Substitutions in a minibinder against a cytidyltransferase-like domain-containing protein

A helical leucine is the most distinctive residue of the site on the target, a cytidyltransferase-like domain-containing protein, because the first and third helices of the starting 75-residue minibinder meet over it. The site extends across several strands and loops to a polar helix. Every structure and every effect on binding described here is computed, and none is measured.

Target sequence: MSKKVVITSGYFNPIHIGHINLIKEAKKLGDFLVVIVNNDEQVKIKNSVNFMPQQERMEIVKALKYADHVFLSVDKDKSVAESLKAVAKLYPGELFFAKGGDRNIDNIPDQEKKVCEEFSIKVISGVGGDKIQSSSWLLNKIKSSS

Starting binder sequence: MDPEWRLLYYMSKFLDKAARARDSKDPEEKEIYLAAYRDRRRDFERFARENGLEDEARRIIRILRELGLLGPEQQ

Here is the predicted structure of the unmutated complex.
Amino acid sequence: MSKKVVITSGYFNPIHIGHINLIKEAKKLGDFLVVIVNNDEQVKIKNSVNFMPQQERMEIVKALKYADHVFLSVDKDKSVAESLKAVAKLYPGELFFAKGGDRNIDNIPDQEKKVCEEFSIKVISGVGGDKIQSSSWLLNKIKSSS
Amino acid sequence: MDPEWRLLYYMSKFLDKAARARDSKDPEEKEIYLAAYRDRRRDFERFARENGLEDEARRIIRILRELGLLGPEQQ
């Protein structure tokens, strides 16, 4: 029986409890967890404030001790499609893509959907509970509470 | 843990050092991470030899090169 490889992703810019819940619950879903961390160029494309360089964000995720591999994204757009493809080529077994918040197979970027179909990656929705702890949500809450 | 999965764990260790070396702006820091990369790469290759996984190790290195995850100095 092949092992279950769970993949999840995020900017972690900055990390918050919603990210921790996502990563923790994603680990429970399989035997091996890969966490893709969006790179600094992707932060720029998103027009976000970069709170921490990518290597610091990587180290914080490693410090949680849930991920078996913390993978720096190789993508050049807002998606993690190329990173998903890389992980799928490297890791044998049954592949899962764990999504938190309101993300699911119907609303992830088309290029991620295509890679998931090509490599038989099963998308799991609702991992980690409610989405109210997103980085964007936190930033907007701070701005609006003045 | 199956030796194949343990081999991938060793891969993840040298790949982390490769990424740190590639991201380093300071030449001295870069050399530290390149040295760490070489050490972790040797661990990976030793584990493969000790467990009869040389073909799997070669396949992994080939894939990493094709994906652009190893630089010219990292083979």

Each trial changes the binder and is compared with the working design, the best variant up to that point, beginning with the starting sequence.

Trial 1 introduces W5D, which, according to the structural model, decreases binding. Trp5, near the start of the binder's first helix, lies against target Lys3, Val5, Phe32, Tyr91 and Pro92. With aspartate, the binder cannot be placed reliably, probably because a short, charged side chain is a poor cover for this largely nonpolar patch. Trp5 stays.

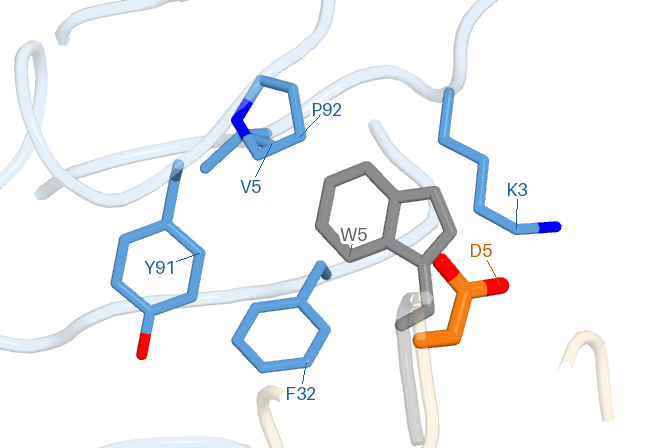
W5D is overlaid on the earlier pose beside target Lys3, Val5, Phe32, Tyr91 and Pro92, with the old side chain gray, the new one orange and target residues blue. These views use one predicted model apiece and draw its polar contacts as dashes; a bond that most other predictions lack is treated as absent in the text.

In trial 2, the predicted effect of R20G on binding is neutral. Arg20 of the binder's first helix rests on target Gln55 and forms a salt bridge with Glu59, whereas glycine only grazes Gln55. The ion pair appears to add little, as is common where water competes for the charges. The substitution is not retained.

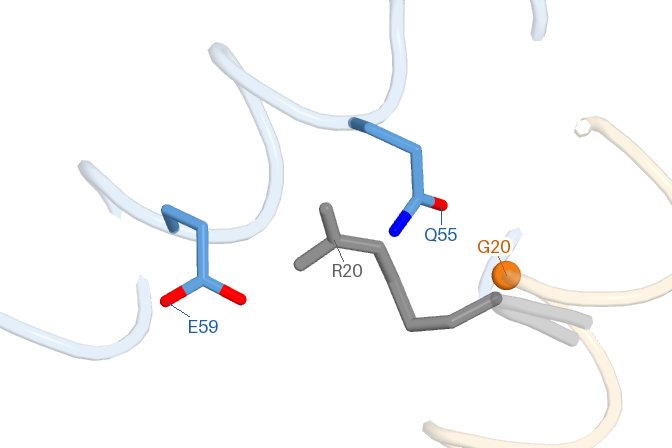
R20G is shown with target Gln55 and Glu59.

Trial 3 makes I63V, for which the computed result is essentially no change in binding. Isoleucine and valine at this position in the binder's third helix both contact target Lys89 and Leu90. Valine is one carbon smaller but also branches next to the backbone, which may preserve the fit. The working design keeps Ile63.

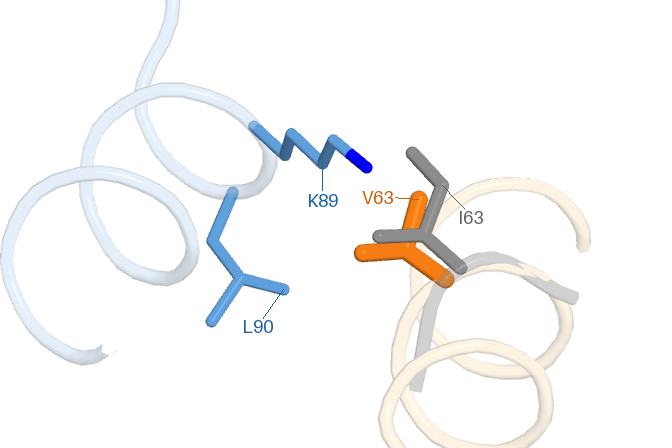
I63V is shown with target Lys89 and Leu90.

In trial 4, D23E probably makes no real difference to predicted affinity. Asp23, late in the binder's first helix, hydrogen bonds to target Gln54. The longer glutamate keeps that bond and also bonds to and lies against Gln55. The cost of ordering a more flexible side chain may offset the added contact, and Asp23 remains.

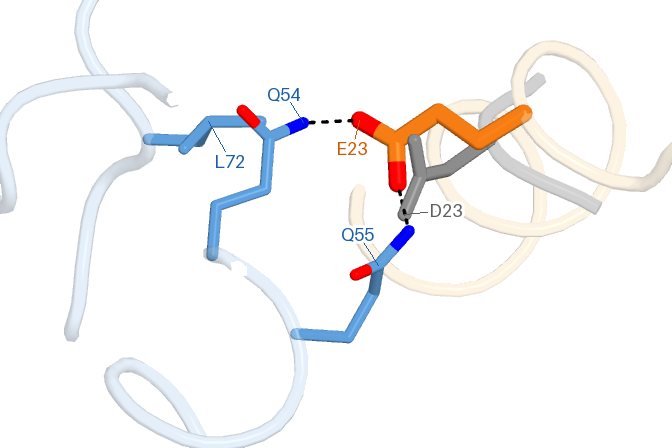
D23E is shown with target Gln54, Gln55 and Leu72.

Trial 5 combines L15P and L67K, and modelled binding stays about level. Leu15 in the binder's first helix only brushes target His69, and proline makes no consistent contact, while binder Met11 now reaches that histidine. In the third helix, Leu67 contacts target Ala86; lysine keeps this contact, reaches Val74 and pairs with Glu82. These additions might balance helix strain from proline, but the effects are not separated. Neither substitution is kept.

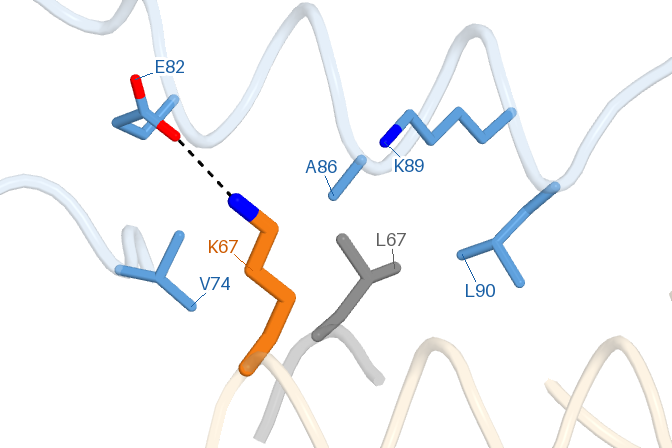
L67K is shown with target Val74, Glu82, Ala86, Lys89 and Leu90.

Trial 6 pairs D23H with L69I, and the model indicates decreased binding. Beforehand, binder Asp23 bonds to target Gln54, and Leu69, in the loop after the binder's third helix, rests on target Phe71. The variant has no dependable docked arrangement, so contacts cannot show which substitution is responsible. Both are dropped.

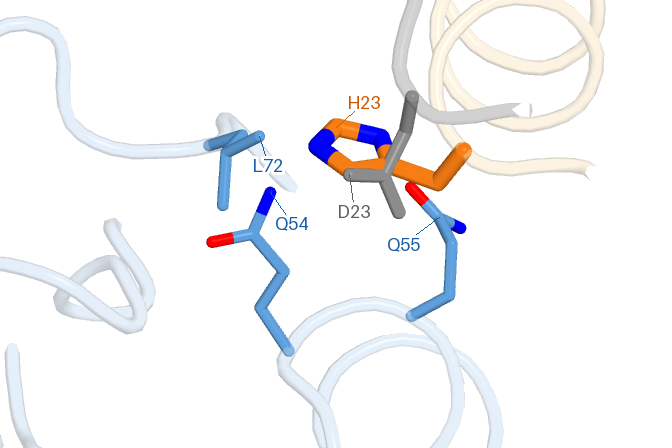
D23H is shown with target Gln54, Gln55 and Leu72.

In trial 7, the computed effect of D16P on binding is negative. Binder Asp16 forms a salt bridge with target Lys62 while lying near the like charge of Glu59. With proline, the position of the binder becomes uncertain. Proline removes the charge and also a backbone hydrogen bond in the middle of the first helix, and either could explain the loss. Asp16 is retained.

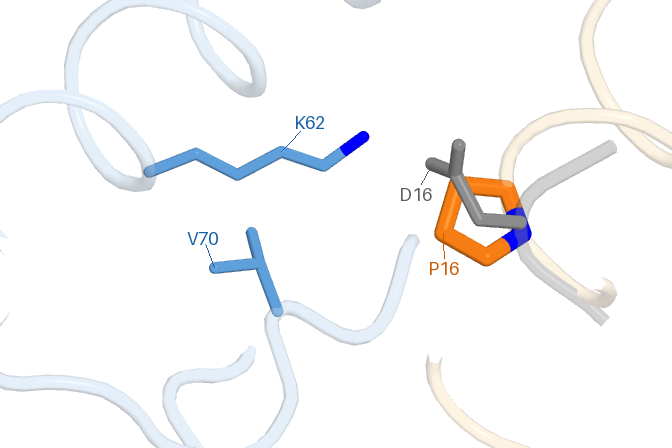
D16P is shown with target Lys62 and Val70.

Trial 8 makes W5F and Y9S together, and the prediction is a large gain in binding. Binder Phe5 keeps the tryptophan's contacts with target Lys3, Val5, Phe32 and Pro92 but gives up Tyr91. One helical turn along, binder Tyr9 has no persistent target contact, and serine just reaches target Phe32. The contacts alone do not explain the gain. Smaller side chains may let the helix settle more comfortably, although neither substitution can be credited separately. Both enter the working design.

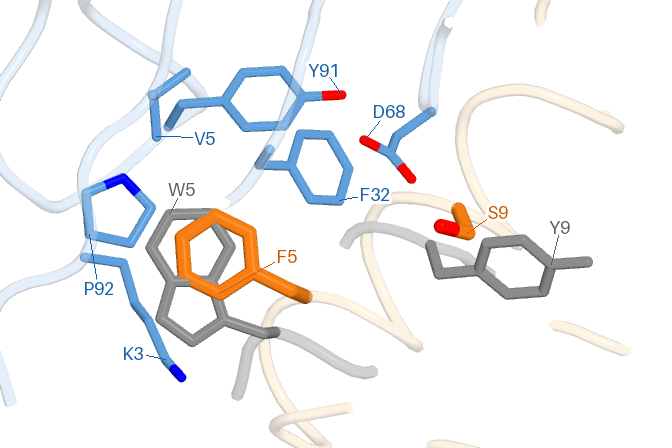
W5F and Y9S are shown with target Lys3, Val5, Phe32, Asp68, Tyr91 and Pro92.

In trial 9, S12M reads as a gain in predicted affinity. Ser12 of the binder's first helix contacts target His69, and methionine extends to Phe71 as well. Binder Leu8 and Ile60 also come against target Leu90, while binder Met11 loses a contact with target Tyr91. A long, flexible, nonpolar side chain plausibly fills space over the target strand that serine leaves open. Met12 is carried forward.

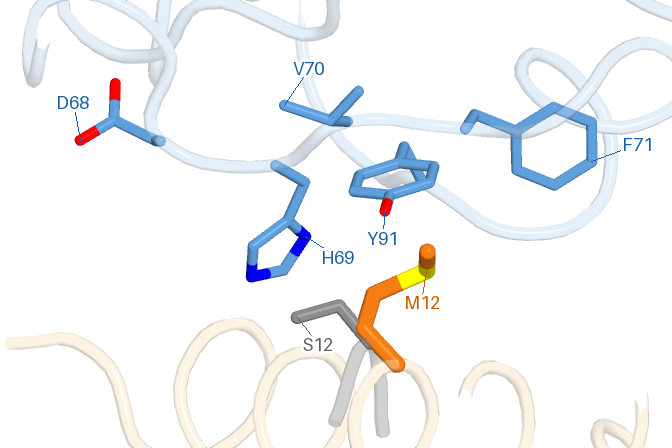
S12M is shown with target Asp68, His69, Val70, Phe71 and Tyr91.

With Y10H in trial 10, expected binding holds steady. Neither tyrosine nor histidine at this first-helix position has a lasting contact with the target, consistent with a side chain outside the interface. The working design keeps Tyr10.

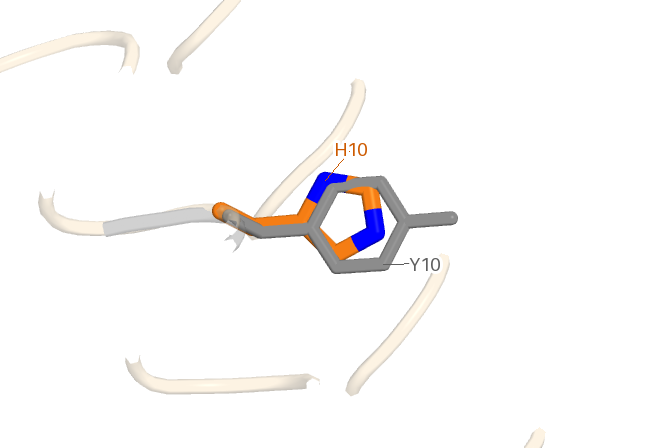
Y10H is shown with no target residue near enough to draw.

Trial 11 introduces L67F, which increases binding according to the model. Where binder Leu67 contacts only target Ala86, phenylalanine spans Lys85, Ala86 and Lys89. The broad ring probably suits the surface formed by the small alanine and the hydrocarbon stems of the lysines. Binder Glu66 also gains a salt bridge to target Lys89, and binder Leu69 regains contact with target Phe71. Phe67 joins the working design.

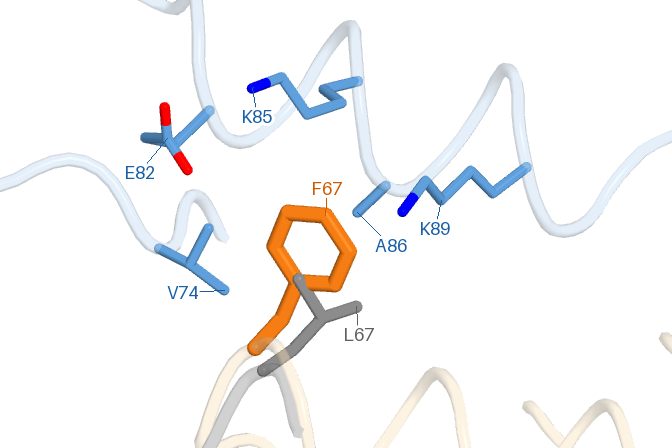
L67F is shown with target Val74, Glu82, Lys85, Ala86 and Lys89.

In trial 12, the predicted effect of I63L on binding is strongly negative. Leucine touches target Lys89 and Leu90 just as isoleucine does, so the contacts offer no explanation. Since valine is tolerated in the earlier background, branching at the beta carbon, which leucine lacks, may matter more here than size. Ile63 stays.

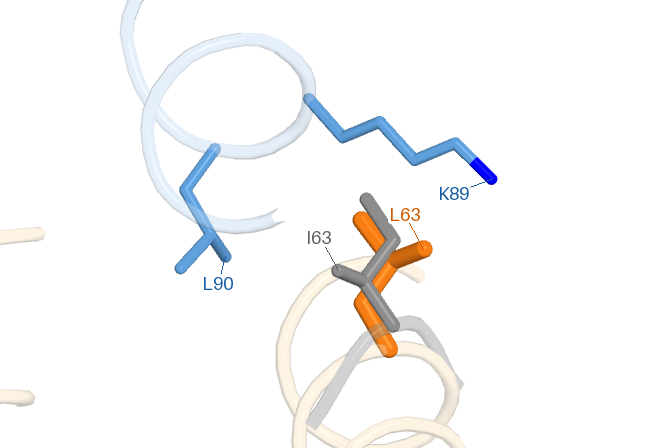
I63L is shown with target Lys89 and Leu90.

Trial 13 combines D23F and F67L, and the computed result is a loss of binding strength. Binder Asp23 by now hydrogen bonds to target Gln54 and Gln55, whereas phenylalanine cannot make these bonds and merely skims Gln54 and Leu72. Leucine at binder position 67 retreats to target Ala86 alone, and the bridge from binder Glu66 to target Lys89 disappears. Reversing trial 11 could suffice to explain the loss, leaving the contribution of D23F unknown. Neither is adopted.

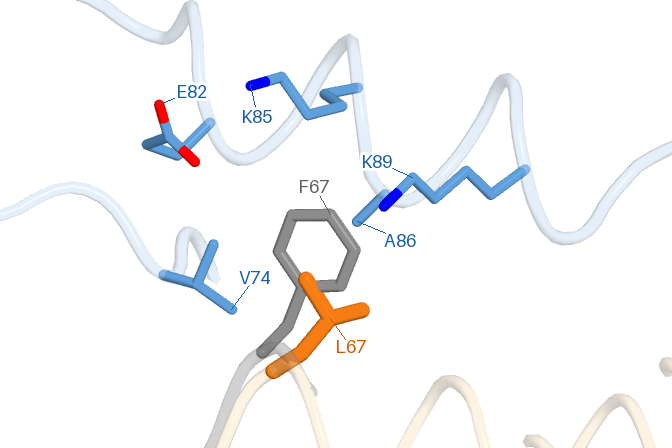
F67L is shown with target Val74, Glu82, Lys85, Ala86 and Lys89.

In trial 14, L69I alone reads as a loss in predicted affinity. The loop residue still contacts target Phe71 and Val74, but binder Met12 loses target Phe71 and binder Asp23 loses its bond to target Gln55. The altered branching may shift the binder enough to loosen contacts elsewhere, and it may also contribute to the result of trial 6. Leu69 is retained.

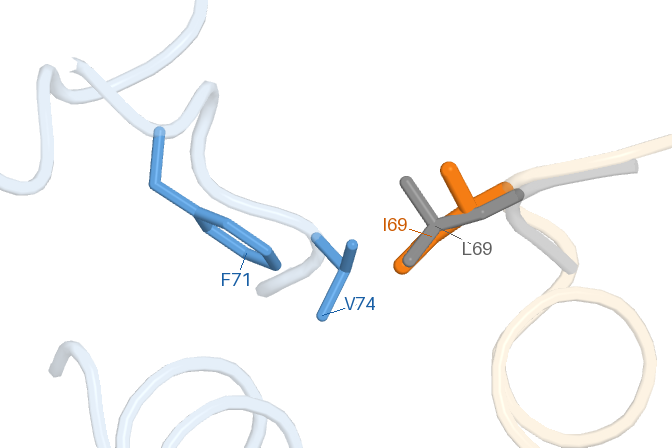
L69I is shown with target Phe71 and Val74.

With F5M and E66L in trial 15, modelled binding falls sharply. The substitutions remove the binder's ring from target Lys3, Val5, Phe32 and Pro92, along with the third-helix charge that pairs with target Lys89. No reliable complex emerges, and the loss cannot be divided between the two changes. Both are discarded.

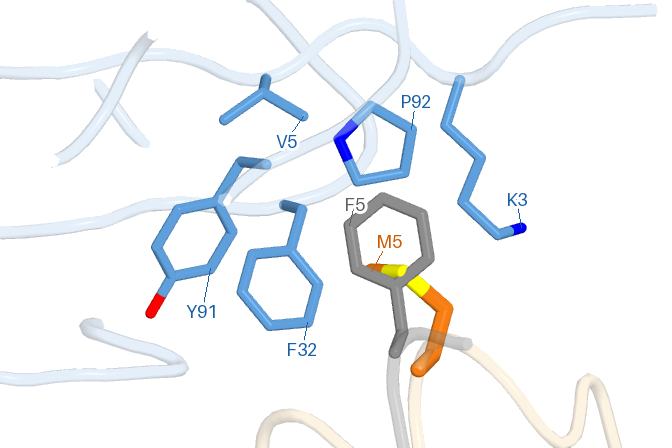
F5M is overlaid on the earlier pose beside target Lys3, Val5, Phe32, Tyr91 and Pro92.

Trial 16 makes A19I, which greatly decreases binding in the model. Ala19 of the binder's first helix lightly touches target Gln55 and Leu72, and the isoleucine variant finds no well-defined placement. A rigid side chain that is bulky close to the backbone may crowd this part of the interface. Ala19 remains.

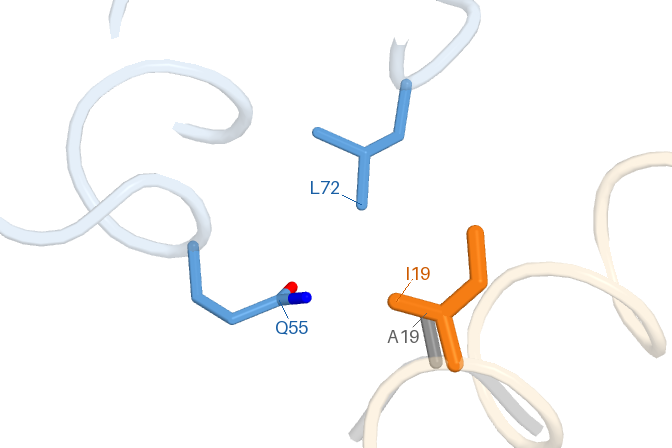
A19I is overlaid on the earlier pose beside target Gln55 and Leu72.

In trial 17, the joint effect of F5Y and A19Q on predicted binding is neutral. Binder Tyr5 keeps the contacts of phenylalanine and adds a hydrogen bond to the backbone of target Pro92. Binder Gln19 settles against target Leu72, which alanine only grazes. This suggests that shape, more than size, disfavors isoleucine at position 19, although the two substitutions here could offset each other. Neither is carried forward.

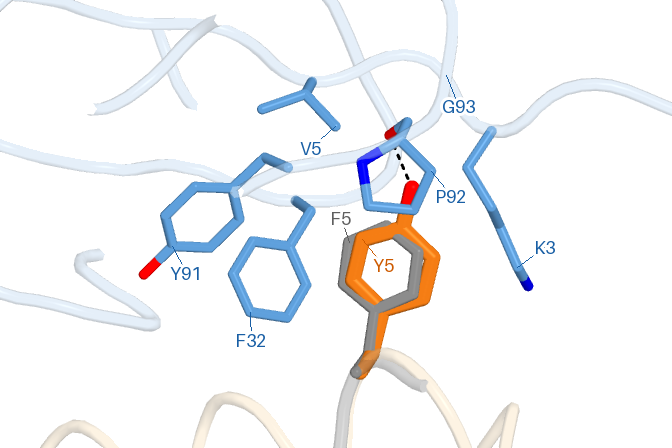
F5Y is shown with target Lys3, Val5, Phe32, Tyr91, Pro92 and Gly93.

The best design overall is that of trial 11, which carries W5F, Y9S, S12M and L67F. It is predicted to bind far better than the starting design, and its interface is modelled with confidence.

Final binder sequence: MDPEFRLLSYMMKFLDKAARARDSKDPEEKEIYLAAYRDRRRDFERFARENGLEDEARRIIRILREFGLLGPEQQ

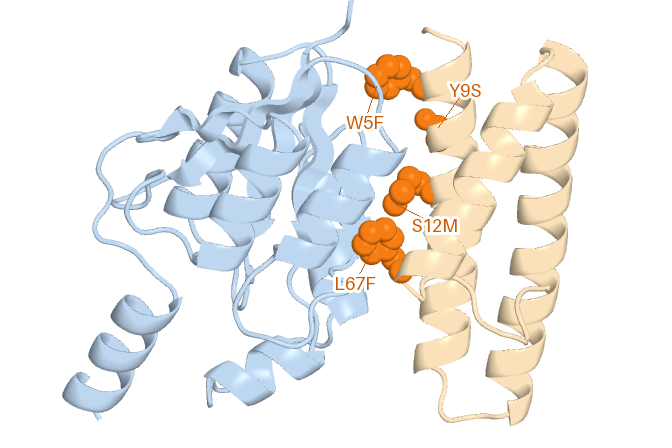
The final complex is shown with the target pale blue, the binder pale orange and the side chains that differ from the start as orange spheres.

The predictions favor a binder that covers the nonpolar parts of this site with closely fitted side chains. On the first helix, this means an aromatic ring at position 5 against target Val5, Phe32 and Pro92, with phenylalanine alongside binder Ser9 the favored combination and tyrosine apparently tolerated. Methionine at position 12 suits target His69 and Phe71. On the third helix, they favor a beta-branched residue at position 63 over target Lys89 and Leu90, and phenylalanine at position 67 across target Lys85, Ala86 and Lys89. In the following loop, leucine at position 69 suits target Phe71 and Val74. Binder Leu8, Met11, Ile60 and Leu64 also surround target Leu90, but alternatives there are untested.

Among the polar contacts, the best design pairs binder Asp16 with target Lys62, binder Glu66 with target Lys89 and binder Asp23 with target Gln54 and Gln55, though no trial isolates the value of these bonds. The salt bridge of binder Arg20 appears dispensable. The predictions argue against aspartate at binder position 5, proline at 16, isoleucine at 19 or 69, leucine at 63, and F5M together with E66L. At positions 63 and 69, even exchanging leucine and isoleucine is expected to weaken binding, so side-chain shape needs attention as well as hydrophobicity.